The target is a probable 3-hydroxyacyl-CoA dehydrogenase from Deinococcus radiodurans.

Target sequence: MKIKKAAVIGAGVMGAAIAAQLANAGIPVLLLDIVLPDKPDRNFLAKAGVERALKARPAAFMDNDRARLIEVGNLEDDLKKLKDVDWVLEAIIEKLDAKHDLWEKVEKVVKKTAIISSNSSGIPMHLQIEGRSEDFQRRFVGAHFFNPPRYLHLLEVIPTDKTDPQVVKDFSEFAEHTLGKGVVVANDVPGFVANRIGVYGIVRAMQHMEKYGLTPAEVDQLTGPALGRASSATFRTADLSGLDIISHVATDIGGVTPDDEDFTLTESFKNMVAGGILGDKSGSGFYKKTKDEKARPRFSTTCKPANTKTRARCACPPWTPRANLSPSATPCTPWKARKATSCAPP

The binder is a 121-residue nanobody, with this starting sequence: EVQLVESGGGLVQPGGSLRLSCAASSFTFSYYAMTWYRQAPGKGRELVAFITSYGSTSYADSVKGRFTISRDNAKNTLYLQMNSLRPEDTAVYYCASPWKHDVSGAYTDYWGQGTLVTVSS

Modelled complex:
């Protein structure tokens, strides 16, 4: 399966930014949105989306000439052009009625070999495909980008029970090799699809940092190979993602699995979030940029080597044995490590 | 400007019936899904039913079998036939137009002023 041309439906903040990232990767993109009846230009919204992406800070395009790969259109005049694309990604309003209406229209025109995706984080993928043909459902897979798509490495791939495993493989390979994404395959649950795997690794790293009196920088060196491909900067990635988001997801998981001590947030982390230390968006997190470029982690000044419930689980991440694994190894599945009450690395 | 005008609300006894209408203008009505929402006092808006541009319908479990959504594309009008009404159906009912976003890239719903339905025991 090779994706040579894509369509993005919805030219809002995310849709326009995703179209720009596809153009950066050299993929021709059809960008569609609705027709505004009070505007003489029927493509007004898609054009406004491209203009917004051209003016974005940080820059959405690696080079503004890449915008020439984006063809703008609308859902009334140009939907039939979906017969020519290999991948359709939806980034419209988060409303089930709108998504059902869209998928009913797309199914009638889309190429039979195309992959069909939603960028939704709030509406389960299986609910979106109800009423669609079995063939459409087999080719449907969630593809959740993080804002801004050019700079955030993570991409969540969310299969349903109906998604063909070959589609998941083919799409994940495209995302990794062409889009340069770190792919995580995630469960089809609302709001927290892939974050369970990422949050488990971050929570475990925080517990180890407190237990052994380490700094975020030291933990990032120790856990990179052991946690998989992009985890060599675990706390750096947490600062990019937002510590309030990580706190929220970890708390939600803890509410579902209250006996699993692997999701217990440290007191020092809770204090950071309560104090408004939320990562890069707040100006500081586990790391802070200073004029001397020797950022000092705020976490370590308040972290105590306290008795942690994880003492019996793992004394130290087994980085050296994990380093014998290929750097291209697939991401760890933390639910296996989470269910183990011993120090069993993924 | 998109305009949605609901009508047909009123006071009705439990077990009674009402038919709501929503007159729509200033967009290509037949091309988009249309939705009824309701908001009971002190609660958020909830989806009641929607109908796609091709006529496929979906209903909330609480109204399934009692309510029927329909559209007349020639008249740009959305309907909700409500039968076997219960006190729990008391709410302001809103129709919603096609989804809309502005030039800033934000998405927003568009709906009218609503029509009050009171089912009094």

The site combines a charged helix, carrying Asp97, Asp101 and Glu104, with loops around Gly12, Ile34 and Ile92. Numbering runs sequentially along each chain and follows no antibody scheme. All structures and binding effects here are computed, not measured.

## Position 28

Q: What does lysine in place of Thr28, in the binder's CDR1, do?

A: The predicted effect is neutral. Thr28 only grazes target Glu76, and although lysine offers an opposite charge, the mutant has no reliably modelled pose to show a pairing. The starting design remains the parent sequence, the best so far, from which the next mutant is made.

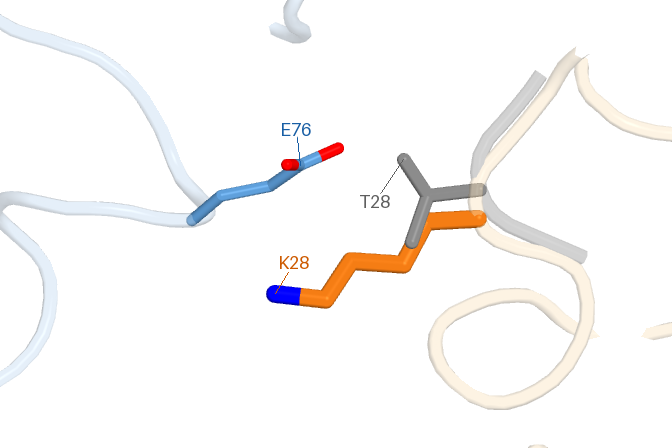
Lysine (new side chain, orange) in place of Thr28 (old side chain, gray), with target Glu76 (blue). Dashes in these pictures mark polar contacts in a single prediction; some don't hold up in repeat predictions, and the text doesn't count them.

## Positions 26 and 35

Q: What about alanine in place of Ser26 together with serine in place of Thr35, both in CDR1?

A: The pair is predicted to improve binding. Residue 26 brushes target Pro37 before and after. Ser35 keeps threonine's hydrogen bond to target Asp97 but, lacking the methyl group, stops packing against it. These contacts do not explain the gain, and neither substitution can be credited alone. Both enter the parent sequence.

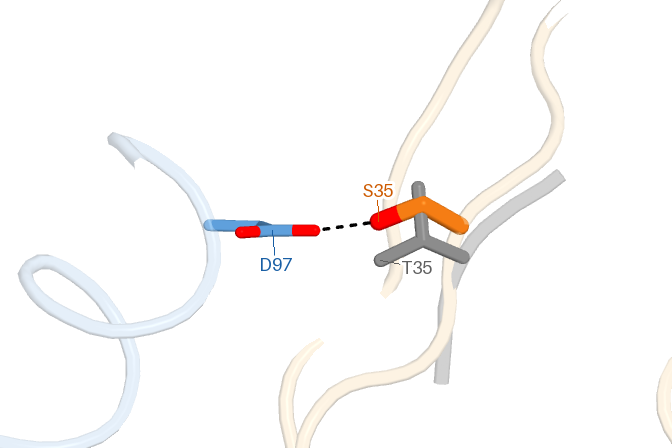
Serine in place of Thr35, with target Asp97.

## Position 106, leucine

Q: How does leucine in place of Ala106, in CDR3, fare?

A: Its predicted effect is strongly negative. Ala106 has no stable contact with the target, yet with leucine the binder can no longer be placed with confidence. The contacts reveal no cause, and alanine stays.

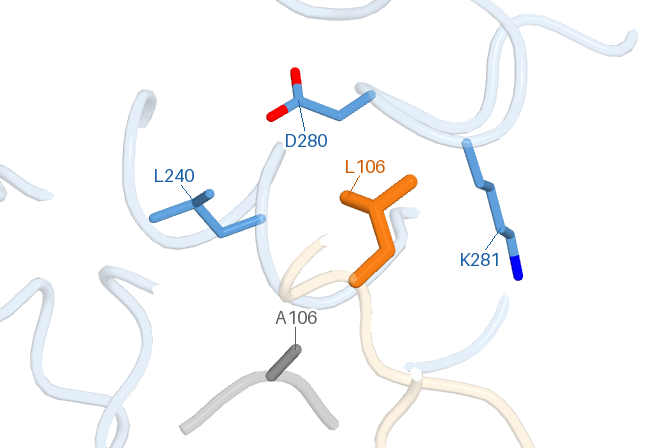
Leucine in place of Ala106, with the old binder overlaid on the new pose and target Leu240, Asp280 and Lys281 drawn.

## Positions 26 and 107

Q: What follows from serine in place of Ala26, plus aspartate in place of Tyr107 in CDR3?

A: Together they are predicted to impair binding greatly, and neither is kept. Tyr107 lies against target Gly12, Ile92 and Ile93 and hydrogen-bonds to the backbone of Ala91, whereas Ala26 merely skims Pro37. The mutant's pose is uncertain. Trading an aromatic ring for a short, charged group beside nonpolar residues is the likelier cause, though this mutant does not isolate it.

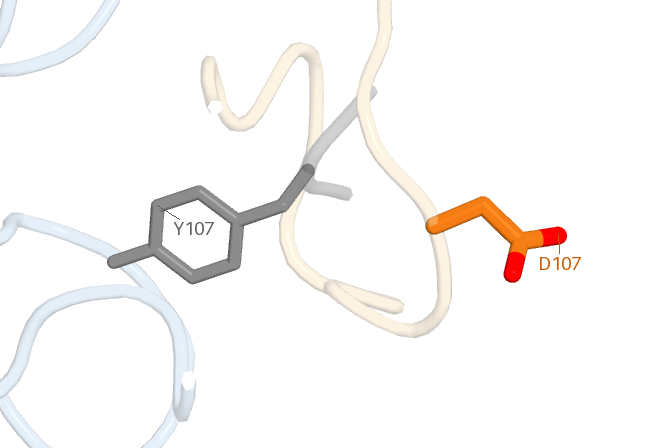
Aspartate in place of Tyr107, with the old binder overlaid on the new pose.

## Position 106, serine

Q: And serine in place of Ala106?

A: Predicted binding is essentially unchanged. Neither small side chain engages the target steadily. Elsewhere, binder Ser35 and Tyr37 gain contacts with target Asp97, while binder Tyr54 loses its packing against Lys105. The parent sequence stands.

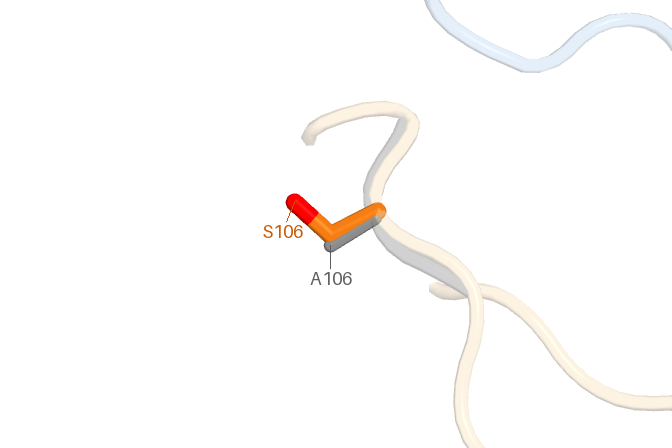
Serine in place of Ala106.

## Positions 26 and 56

Q: What happens with serine in place of Ala26 and threonine in place of Ser56, in CDR2?

A: The predicted effect is strongly negative, so both are set aside. In the parent sequence, Ala26 lightly touches target Pro37 and Ser56 hydrogen-bonds to target Glu104; the mutant has no dependable pose. Threonine retains a hydroxyl, but its added methyl may fit poorly. Its share cannot be separated from that of position 26.

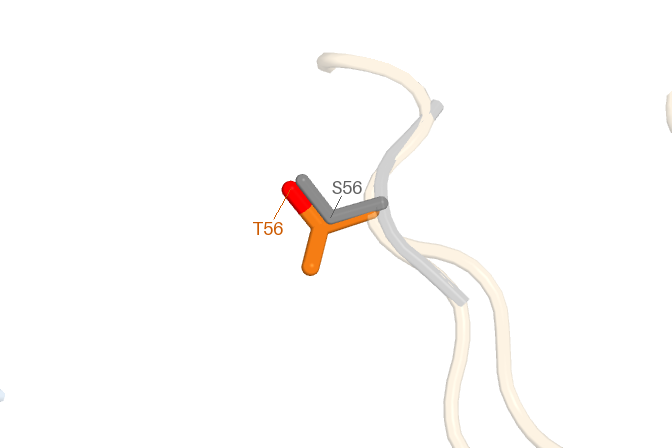
Threonine in place of Ser56, with the old binder overlaid on the new pose.

## Position 106, isoleucine

Q: What does isoleucine in place of Ala106 do?

A: It is predicted to improve binding and joins the parent sequence. Unlike alanine, it just reaches target Val13, and binder framework residue Tyr37 gains a hydrogen bond to Asp97. That bond also appears in the neutral serine mutant, so it is an unlikely explanation by itself. Since the equally nonpolar leucine fares badly, shape probably matters: isoleucine branches closer to the backbone, which may suit this loop.

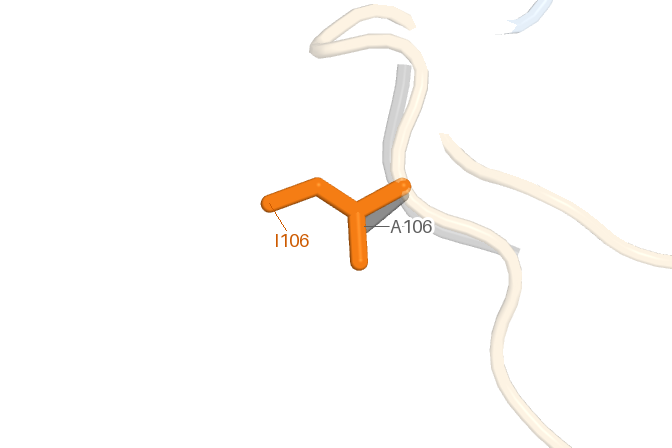
Isoleucine in place of Ala106.

## Position 56, glycine

Q: How does the binder respond to glycine in place of Ser56?

A: The predicted effect is negative. With no side chain, glycine gives up the hydrogen bond to target Glu104, a plausible reason for the decline. Other contacts shift too: binder Trp99 gains packing against Leu36 and Pro37, while binder Tyr32 loses it against Ile34. Serine is retained.

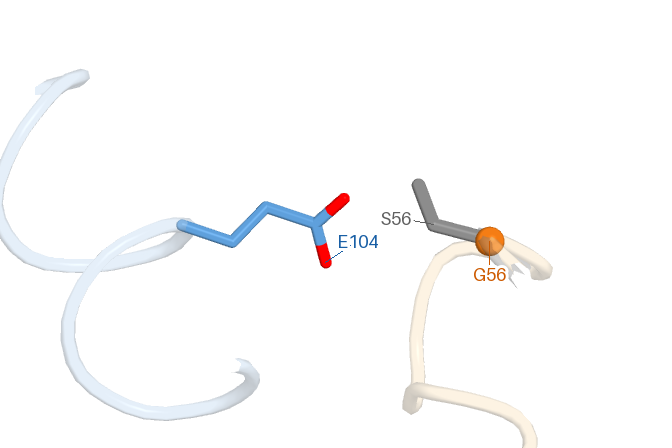
Glycine in place of Ser56, with target Glu104.

## Position 103, tyrosine

Q: What comes of tyrosine in place of Val103, in CDR3?

A: Predicted binding stays about level. Valine rests against target Phe44 and hydrogen-bonds through its backbone to Arg52. Tyrosine keeps both, adds packing against target Leu36, Lys39 and Leu45, and hydrogen-bonds to Asp38. Losses elsewhere, including the bond from binder Ala33's backbone to Asp101, may offset this broader contact. The parent sequence keeps valine.

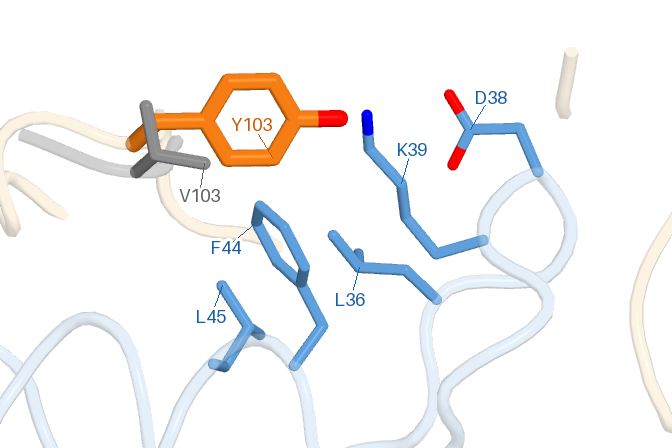
Tyrosine in place of Val103, with target Leu36, Asp38, Lys39, Phe44 and Leu45.

## Position 103, aspartate

Q: What about aspartate in place of Val103?

A: This substitution is predicted to impair binding and is dropped. Aspartate preserves the contact with target Phe44 and the backbone bond to Arg52. Holding a carboxylate against a nonpolar ring may be costly, because the charge loses some of its surrounding water.

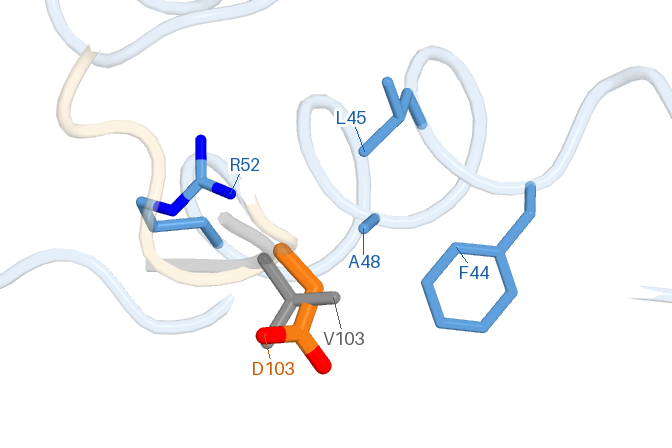
Aspartate in place of Val103, with target Phe44, Leu45, Ala48 and Arg52.

## Position 103, glutamate

Q: And glutamate in place of Val103?

A: The predicted effect is strongly positive, and this mutant becomes the parent sequence. Glu103 keeps the backbone bond to target Arg52 but leaves Phe44, while binder Tyr37 gains packing against Lys95, as it also does with tyrosine or aspartate here. The contacts do not account for so large a gain. One possibility is that glutamate, a carbon longer than aspartate, can hold its charge clear of the ring; no salt bridge to Arg52 is seen.

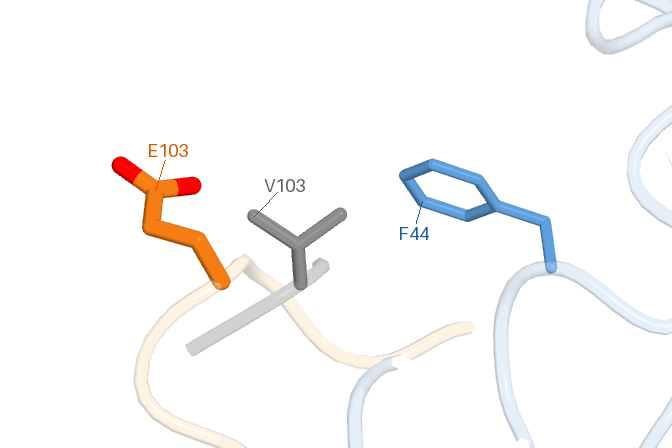
Glutamate in place of Val103, with target Phe44.

## Position 26, phenylalanine

Q: How does phenylalanine in place of Ala26 fare?

A: The predicted effect is probably negative. Despite its size, the ring only grazes target Pro37, as alanine does. Binder Ala33 and His101 gain some packing, but CDR3 loses hydrogen bonds from Ser104 to target Arg52 and from Tyr107 to target Gly12, so any harm may be indirect. Alanine stays.

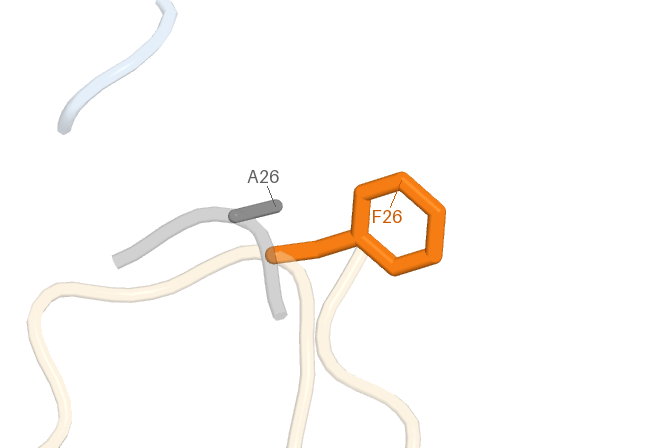
Phenylalanine in place of Ala26.

## Position 56, alanine

Q: What does alanine in place of Ser56 do?

A: It is predicted to impair binding severely and is not carried forward. Alanine remains just within reach of target Glu104 but has no hydroxyl to bond with it, and nearby binder Thr52 loses its packing against Asp101. Taken with the glycine mutant, this suggests that serine's hydrogen bond matters.

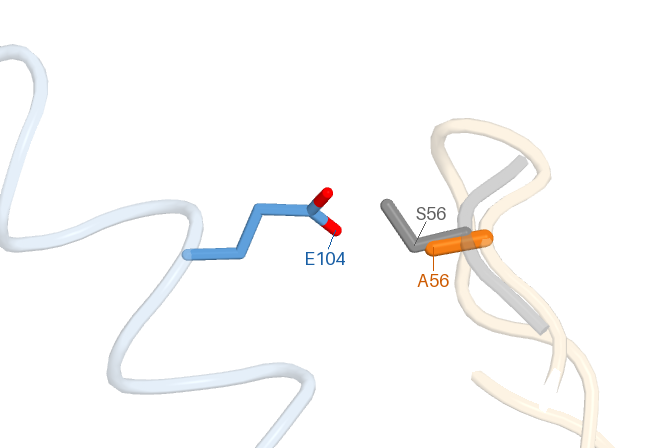
Alanine in place of Ser56, with target Glu104.

## Position 107, asparagine

Q: What happens with asparagine in place of Tyr107?

A: A large negative effect is predicted, and tyrosine stays. Tyr107 fits against target Gly12, Ile92 and Ile93 while hydrogen-bonding to the backbones of Gly12 and Ala91; the mutant cannot be positioned reliably. Asparagine can form hydrogen bonds, but it presumably lacks the reach and broad nonpolar face that this spot favors.

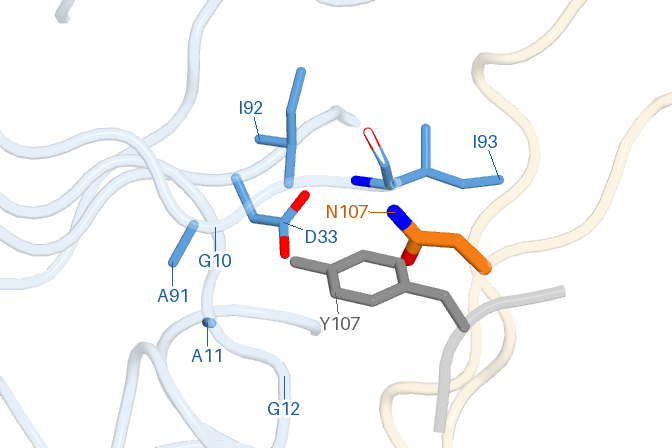
Asparagine in place of Tyr107, with target residues including Gly12, Asp33, Ala91, Ile92 and Ile93.

## What the target favors

The best design carries alanine in place of Ser26, serine in place of Thr35, glutamate in place of Val103 and isoleucine in place of Ala106. It is predicted to bind far better than the starting design, with a confidently modelled interface.

Its sequence: EVQLVESGGGLVQPGGSLRLSCAASAFTFSYYAMSWYRQAPGKGRELVAFITSYGSTSYADSVKGRFTISRDNAKNTLYLQMNSLRPEDTAVYYCASPWKHDESGIYTDYWGQGTLVTVSS

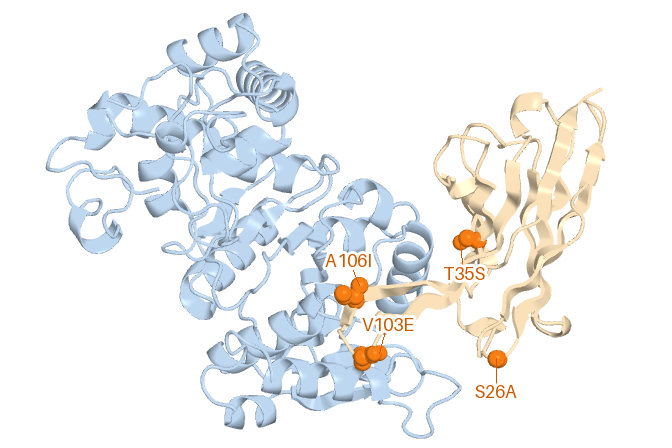
The whole final complex, with the target pale blue, the binder pale orange and the side chains that differ from the start as orange spheres.

Along the target's charged helix, the predictions favor small hydroxyl-bearing side chains: binder Ser35 bonds to Asp97, Ser53 to Asp101, and Thr52 and Ser56 to Glu104. Of these, only Ser56 is varied alone, and removing its hydroxyl is unfavorable. Against the target's Gly12 and Ile92 loops, they favor tyrosine at binder position 107, combining ring packing with hydrogen bonds to the target backbone.

The modelled interface also rests on binder residues not varied here. Tyr31, Phe50, Tyr54 and Trp99 supply aromatic packing, His101 hydrogen-bonds to target Asp33, and Asp109 forms a salt bridge with target Lys95.

Within CDR3, the predictions prefer glutamate at 103 and isoleucine at 106, although neither side chain makes much direct contact. They argue against aspartate at 103, leucine at 106, short polar replacements for Tyr107, glycine or alanine at 56, and probably phenylalanine at 26. Extra contact alone, as with tyrosine at 103, need not improve predicted binding.